The target was a pyridoxamine 5'-phosphate oxidase N-terminal domain-containing protein from Candidatus Wolfebacteria.

Target sequence: MNLTEKQKELLNRRKVVALATASKDADPQVTFVEINLVEDDDLVFTDNQMTTARNNILENGKVVLMAFEQDYGYCLKLFGTAQYHTGGERFEYVKHLADNEGFSPRAAVVITIEHVIEFS

Starting nanobody, numbered sequentially along the chain: EVQLVESGGGLVQAGDSLRLSCTASGRTRSSYVMAWFRQAPGKEREFVSVIHWVFGITDYADSVRGRFSISADSAKNTVYLQMNSLKPEDTAVYYCAVTANTDFDVVPDEEDYKHWGQGTQVTVSS

Predicted complex (target, then binder):
């Protein structure tokens, strides 16, 4: 599913977003992540030190992201599947990001967008 | 590279208050979790307090809970530690540190903090 230009613009501007994951037993977890790349149908962020969220993603990959304008006048909820890359092109991309200097990236997490809910 | 600079340490008497500051500078990504640790002479460094920068969620070591409070001013890239009702046992070098670990239900281990300040001395006399 392709993101609109307006949706991509919000995600590029509001880079720190809430990430929801769950275990196979439906134990929920919420944390926040910094988006490193926004493409038409996927997002990329870095796992530097995730714990529970990482375990959930490795177990089942189901995720929800939430981003919003600071005044809450525009909000996105993004449903997708996360893939955990410890090598390859996506991992090399995040490993060399200036934003990750001083950290030791373990993986690139790629979210394939399946469904978007937009509020304004 | 992110740099952390602590300030606000000093010599005070038991019962006094003191406020520490930690200012982040340099080329930074948004810090997700900032914490204070302390190390008394001859002891291992220990956790004091943590703040999850984006949401302002906080936690404290039992030894300081109710006496210390952590806060942040995002406009100044600064985290504060307000230390009230100080005791001689609070005498230590206080360090500020940053980790990218964002799990709200887990206080990161000391080894998870990648950037550390130089420390500021707090001395509490009887």
């Amino acid at each position: 599913m392709n993101l609109t230009e307006k949706q991509k613009e919000l995600l590029n501007r509001r880079k720190v977003v809430a990430l929801a994951t769950a275990s196979k037993d439906a134990d929920p977890q919420v944390t926040f992540v910094e988006i490193n790349l926004v493409e038409d149908d996927d997002l990329v962020f870095t796992d530097n030190q995730m714990t529970t969220a990482r375990n959930n993603i490795l177990e089942n990959g189901k995720v929800v992201l939430m981003a919003f304008e600071q005044d809450y006048g525009y909000c996105l909820k993004l449903f997708g599947t996360a893939q955990y890359h410890t090598g390859g092109e996506r991992f090399e991309y995040v490993k060399h990001l200036a934003d990750n200097e001083g950290f030791s990236p373990r993986a690139a997490v790629v979210i394939t967008i399946e469904h978007v809910i937009e509020f304004s | 590279e992110v740099q952390l600079v602590e300030s606000g340490g000093g010599l005070v008497q038991a019962g006094d208050s003191l406020r520490l500051s930690c200012t982040a500078s340099g080329r930074t990504r948004s810090s997700y979790v900032m914490a204070w640790f302390r190390q008394a002479p001859g002891k291992e460094r220990e956790f004091v307090s943590v703040i999850h920068w984006v949401f302002g969620i906080t936690d404290y070591a039992d030894s300081v809970r109710g006496r210390f409070s952590i806060s942040a001013d995002s406009a100044k890239n600064t985290v504060y530690l307000q230390m009230n009702s100080l005791k001689p046992e609070d005498t230590a070098v206080y360090y500020c540190a940053v980790t990218a670990n964002t799990d709200f239900d887990v206080v990161p281990d000391e080894e998870d903090y990648k950037h550390w300040g130089q420390g500021t001395q707090v001395t509490v006399s009887s």

Every structure and binding outcome here came from prediction, and none was measured.

## Step 1: V106I

We begin in the binder's CDR3 loop with V106I, which left predicted affinity about where it was. Isoleucine added a carbon to an already hydrophobic side chain, but neither version could be placed reliably on the target. The starting design remained the template, meaning the best design so far, on which each step was built.

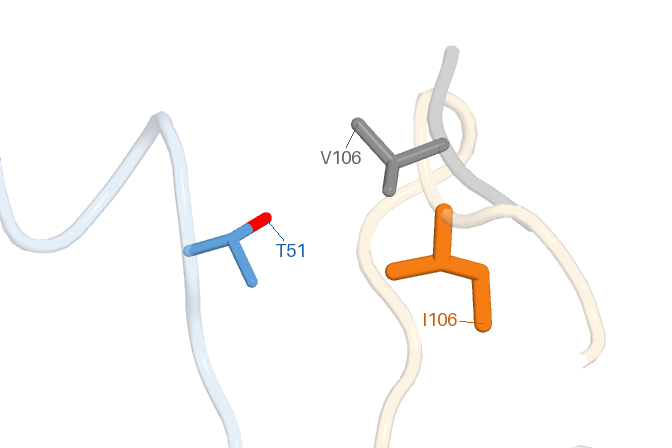
V106I is shown near target T51, with the old side chain in gray, the new one in orange and the target in blue. These views use one predicted model apiece and draw its polar contacts as dashes; the text goes by what most predictions agree on, which may be fewer bonds.

## Step 2: S30G, V54Y, D103F

Next came S30G in CDR1, V54Y in CDR2 and D103F in CDR3, and the trio ranked lower. It removed a small side chain and added two aromatic rings. With the binding mode still uncertain, there were no contacts to explain the loss, and the mutations were dropped.

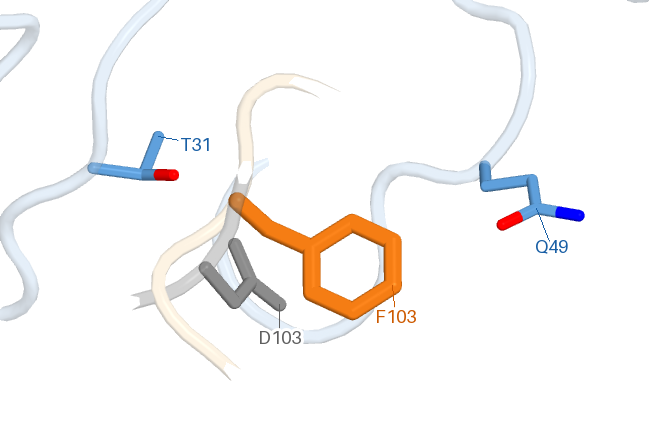
D103F is shown near target T31 and Q49, with the old binder laid onto the new pose.

## Step 3: K114F

K114F, near the end of CDR3, made no real difference in silico. Trading a positive charge for an aromatic ring still left the nanobody without a well-defined position on the target, so the lysine stayed.

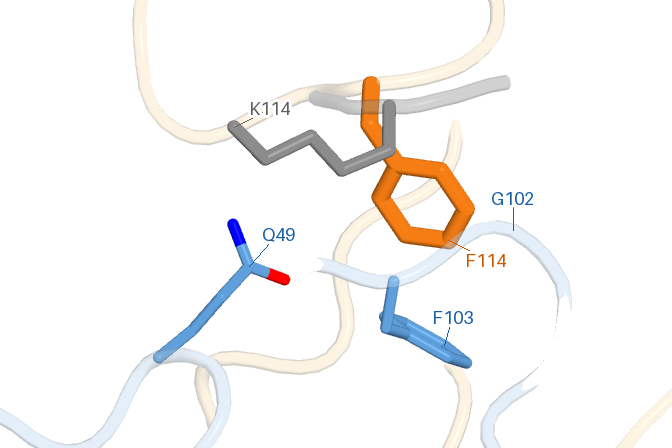
K114F appears beside target Q49, G102 and F103.

## Step 4: D103E

With D103E in CDR3, predicted affinity rose, and the variant became the template. The nanobody now had a convincing pose. Its E103 lay against target Q29, T51 and T52, hydrogen bonding to the T51 side chain and to the backbone of T51, T52 and A53.

That target stretch leads into a helix, where exposed backbone NH groups often make a good home for a carboxylate. Because the charge was unchanged, glutamate's extra methylene probably let the acid sit there in a geometry that better suited the rest of the loop.

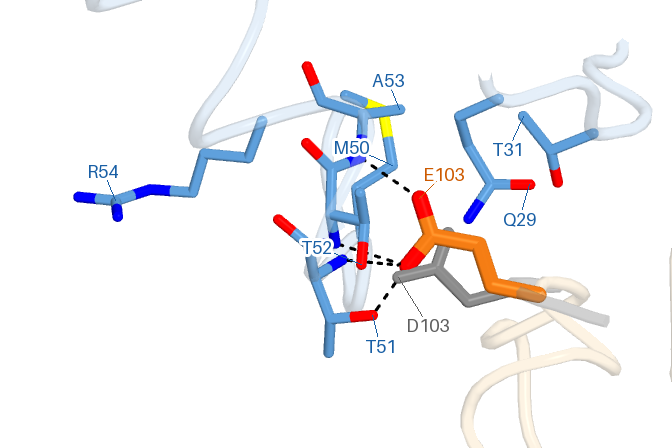
D103E is shown among target Q29, T31 and M50 through R54.

## Step 5: V54W, E103H, D112K

V54W in CDR2, joined by E103H and D112K in CDR3, brought a large predicted loss and was discarded. In the template, binder V54 touched target V16, E103 held the start of the target helix, and the D112 backbone bonded to target Q49. The variant had no dependable pose. Losing the glutamate was a plausible cause, though the bulky tryptophan or the charge reversal could also have contributed.

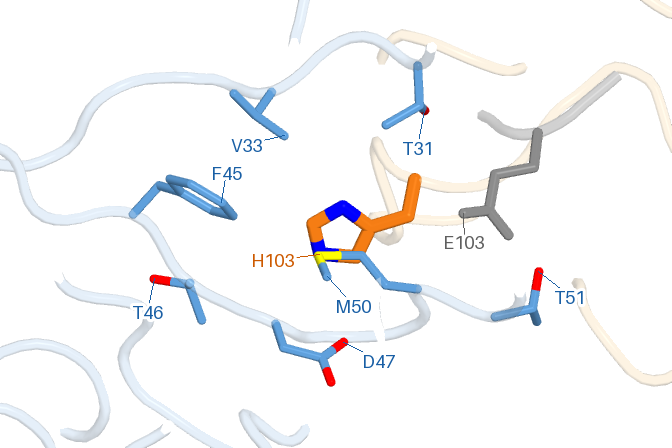
E103H is shown near target T31, D47, M50 and T51, with the variant laid onto the earlier design's pose.

## Step 6: E103S, D112L

The CDR3 pair E103S and D112L underperformed in silico, leaving the template unchanged. Again the pose became uncertain. Serine can hydrogen bond, but it is short and neutral, so it probably could not reproduce glutamate's hold on target T51 through A53. The effect of the leucine could not be separated out.

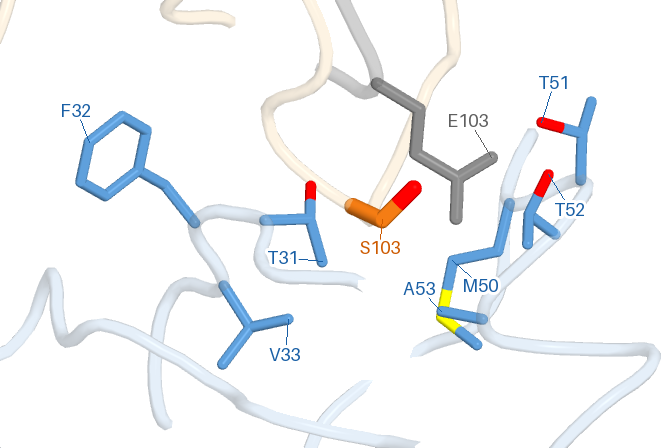
E103S is shown near target T31 and M50 through A53, with the variant laid onto the earlier design's pose.

## Step 7: Y32I, T102M, D112G

Y32I in CDR1, with T102M and D112G in CDR3, ranked level with the template and was not kept. Binder Y32 had rested against target F103, which isoleucine only grazed. Binder T102 had bonded to target T31 and the F32 backbone, whereas methionine bonded to T31 through its own backbone and leaned on F32. Binder G112 lost the link to target Q49.

Meanwhile, binder N101 gained a bond to the Q49 backbone, and E103 gained contact with T31. The gains and losses may have cancelled.

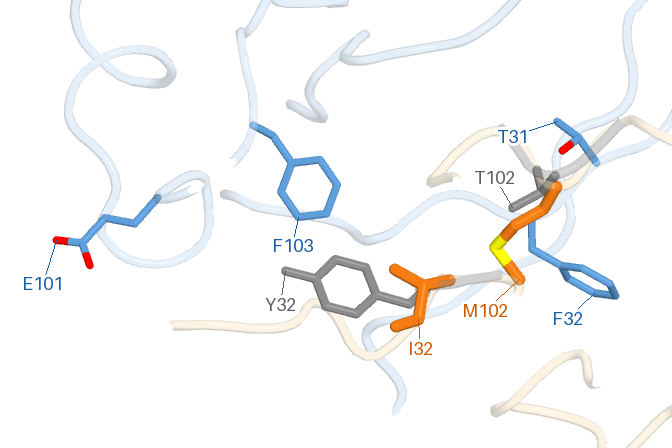
T102M and Y32I appear with target T31, F32, E101 and F103.

## Step 8: T99S, A100Y

Predicted affinity held steady with the CDR3 mutations T99S and A100Y, so the template stood. Serine kept threonine's hydrogen bond to target Q49. Tyrosine, like alanine, touched target Q49 and F103 and bonded to Q49 through its backbone.

Binder N101 and E103 picked up contacts with target T51 and T31, respectively, but binder H115 lost its hold on target G102 and F103. The large ring apparently fitted, perhaps at that histidine's expense.

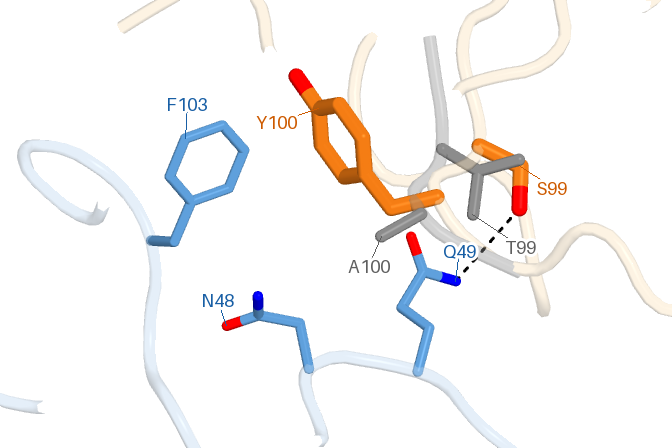
A100Y and T99S are shown beside target N48, Q49 and F103.

## Step 9: D112N

On its own, D112N in CDR3 produced neither a predicted gain nor a loss, and it was not adopted. Both residues bonded to target Q49 through their backbone, which may explain why removing the charge mattered so little. Binder N101 gained bonds to target T51 and the Q49 backbone, without any clear benefit.

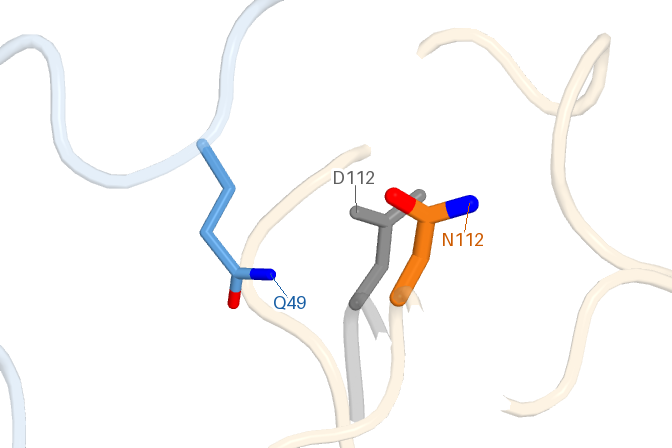
D112N is shown next to target Q49.

## Step 10: T102D, D105Y

Predicted affinity fell sharply with T102D and D105Y in CDR3, and both were rejected. Binder T102 had hydrogen bonded to target T31 and the F32 backbone, and binder D105 to target Q29. Afterward, the complex could not be modelled with confidence. A new charge against that target strand may have been costly, as may replacing a small acid with a large ring.

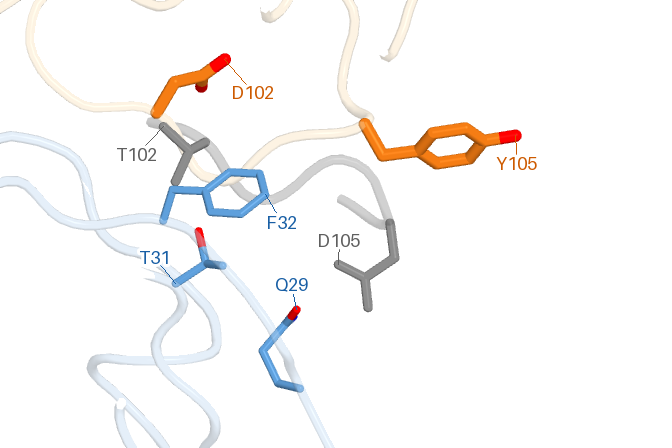
T102D and D105Y appear with target Q29, T31 and F32.

## Step 11: S30R, N101S, H115W

S30R in CDR1, together with N101S and H115W in CDR3, ranked far lower and was set aside. In the template, binder S30 just brushed target V16 and E34, while N101 lay against target Q49. Binder H115 sat on target G102 and F103, bonding to the G102 backbone.

No reliable pose survived. The two larger side chains might have crowded the interface, or the shorter serine might have left Q49 less well supported.

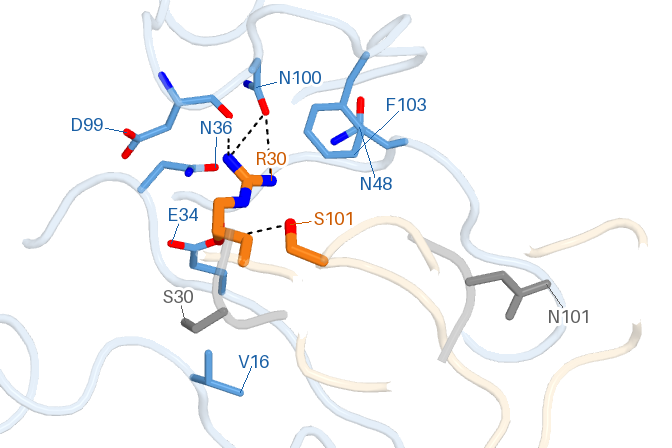
S30R and N101S are shown with target residues including V16, E34, N48 and F103.

## Step 12: R29H, A100E

R29H in CDR1 and A100E in CDR3 gave a predicted loss, and neither was carried forward. Binder R29 had formed a salt bridge with target E34 and hydrogen bonds to target N100 and the D99 backbone. Binder A100 had nestled against target Q49 and F103.

The variant's placement was unresolved, but either mutation could have been responsible. Histidine lacks arginine's reach and dependable charge, and glutamate may have been unwelcome beside an aromatic ring.

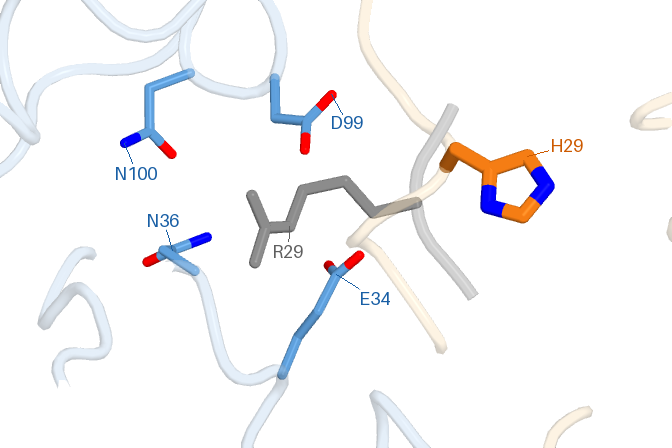
R29H appears near target E34, N36, D99 and N100.

## Step 13: A100L, T102S

A100L and T102S, both in CDR3, outperformed the template in silico and were carried forward. Leucine kept alanine's contacts with target Q49 and F103 and also reached N48. Serine preserved the bonds to target T31 and the F32 backbone while settling against F32.

Elsewhere, binder S31 met target E34, and N101 bonded to target T51 and the Q49 backbone. Leucine plausibly filled spare room while serine offered a more compact hydroxyl, but neither was tested alone.

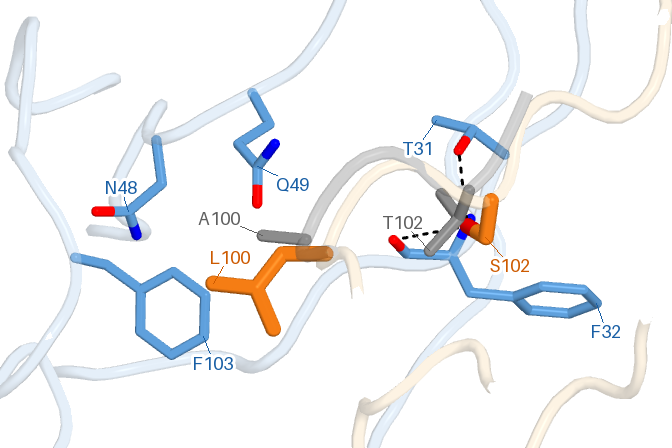
A100L and T102S are shown with target T31, F32, N48, Q49 and F103.

## Step 14: F55I, N101H

F55I in CDR2 and N101H in CDR3 sent predicted affinity steeply down, so the template was retained. Binder F55 had covered target V16 and F32, but isoleucine reached only F32. Histidine lost the asparagine's bonds to target Q49 and T51 and merely skimmed F32 and Q49.

Binder H52 and I57 also came away from F32, and L100 no longer lay against Q49. This suggested that both loops had loosened, without showing which mutation was responsible.

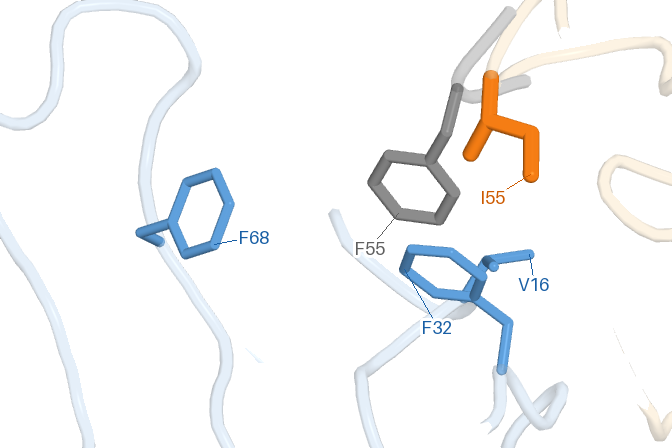
F55I is shown beside target V16, F32 and F68.

## Step 15: V54I, D105F

The variant carrying V54I in CDR2 and D105F in CDR3 ranked lower and was dropped. Binder V54 had made only light contact with target V16, whereas D105 had hydrogen bonded to target Q29 and T52. Neither replacement engaged the target consistently. Phenylalanine's side chain cannot make those bonds, so their loss seemed the likelier explanation.

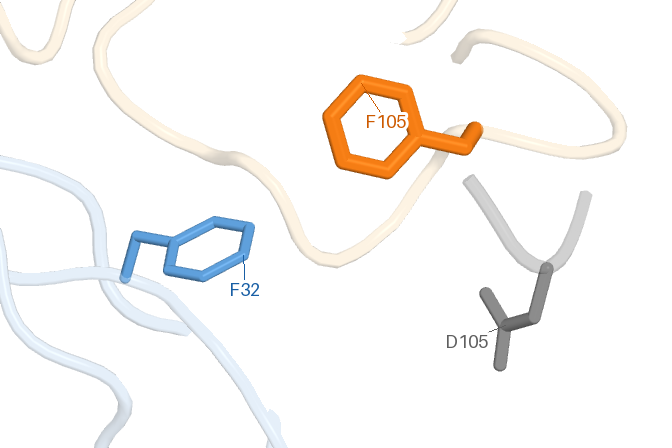
D105F is shown with target F32, with the old binder laid onto the new pose.

## Step 16: L100A, E103D

L100A and E103D restored two starting residues in CDR3, at a large predicted loss. Alanine still touched target N48 and F103 but let go of Q49. Aspartate still bonded to the target backbone from T51 to A53, yet its other contacts shifted toward M50 and away from Q29 and T52.

Binder N101 and S102 lost bonds to target T51 and T31, respectively, and binder H52 left target F32. New contacts from binder S30 and D112 did not compensate. The shorter acid may have reached its site by pulling the loop out of place, although leucine's removal could also have mattered. The template kept L100 and E103.

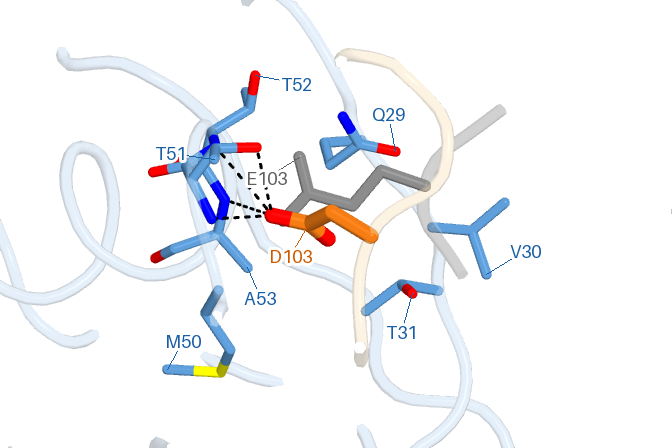
E103D appears among target Q29 through T31 and M50 through A53.

## Step 17: D105E, V106Y

D105E and V106Y in CDR3 yielded a predicted gain, and both entered the template. Glutamate kept the bonds to target Q29 and T52 and added one to the T52 backbone, perhaps through its greater reach. Tyrosine, like valine before it, made no lasting contact.

Binder E103 gave up its bond to the T52 side chain, while binder T28, S30 and S31 gained contacts with target D99, E34 and V16, respectively. The contacts pointed toward the glutamate without isolating its contribution.

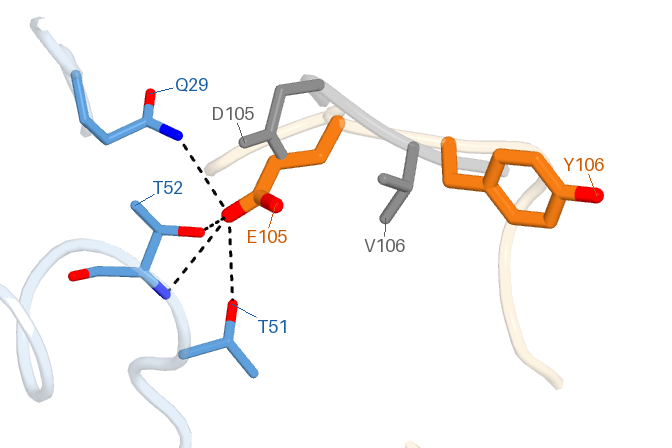
D105E and V106Y are shown with target Q29, T51 and T52.

## Step 18: V54A, F55V, D112E

V54A and F55V in CDR2, with D112E in CDR3, ranked higher, and all three were kept. Alanine still touched target V16, valine retained target F32 but lost V16, and E112 preserved the backbone bond to target Q49.

Those local contacts did not explain the gain, so the smaller CDR2 side chains may have let the nanobody reseat. Binder R27 now lay against target A98 and formed a salt bridge with D99, and Y106 met target T51. The contacts just gained by binder T28, S30 and S31 disappeared.

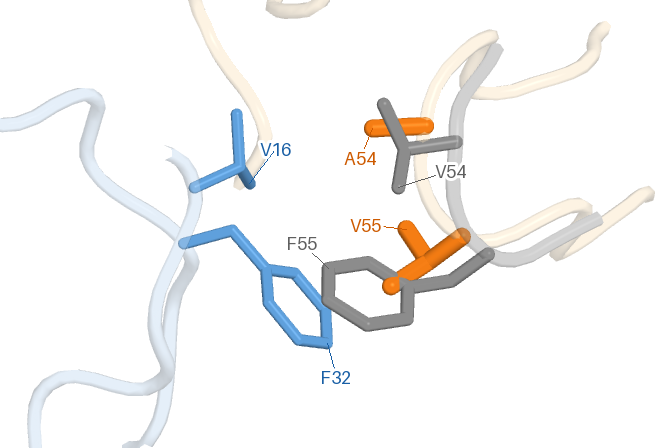
F55V and V54A appear beside target V16 and F32.

## What the target wanted

The design from step 18 was the best overall, ranking far higher than the start and having a confidently predicted interface.

Final sequence: EVQLVESGGGLVQAGDSLRLSCTASGRTRSSYVMAWFRQAPGKEREFVSVIHWAVGITDYADSVRGRFSISADSAKNTVYLQMNSLKPEDTAVYYCAVTLNSEFEYVPDEEEYKHWGQGTQVTVSS

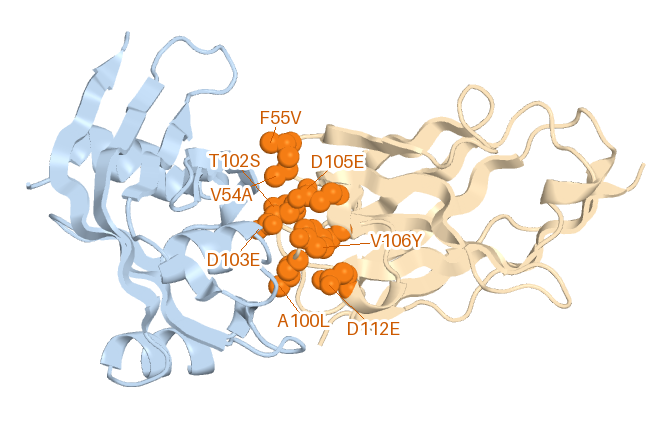
The whole final complex is shown with the target in pale blue, the binder in pale orange and the side chains that differ from the start as orange spheres.

The predictions favored an interface carried by CDR3. The clearest preference was for glutamate at binder position 103, bonded to the target backbone from T51 to A53. Other preferences rested on combined mutations. These were leucine at 100 against target N48, Q49 and F103, asparagine at 101 bridging target Q49 and T51, a small hydroxyl side chain at 102 for target T31 and F32, and an acid at 105 for target Q29.

Around that core, the favored design paired binder R27 and R29 with target D99 and E34, respectively. Small hydrophobic residues at binder 54 and 55, alongside I57, covered target V16 and F32, while binder Y32, K114 and H115 gathered around target F103. Binder position 112 made its contact through the backbone and tolerated several side chains.

The predictions disfavored variants that replaced binder E103, N101 or R29, put an acid at 100 or 102, placed an aromatic ring at 105, or enlarged residue 54. Each of those changes came with other mutations, so each remained a caution rather than a proven cause.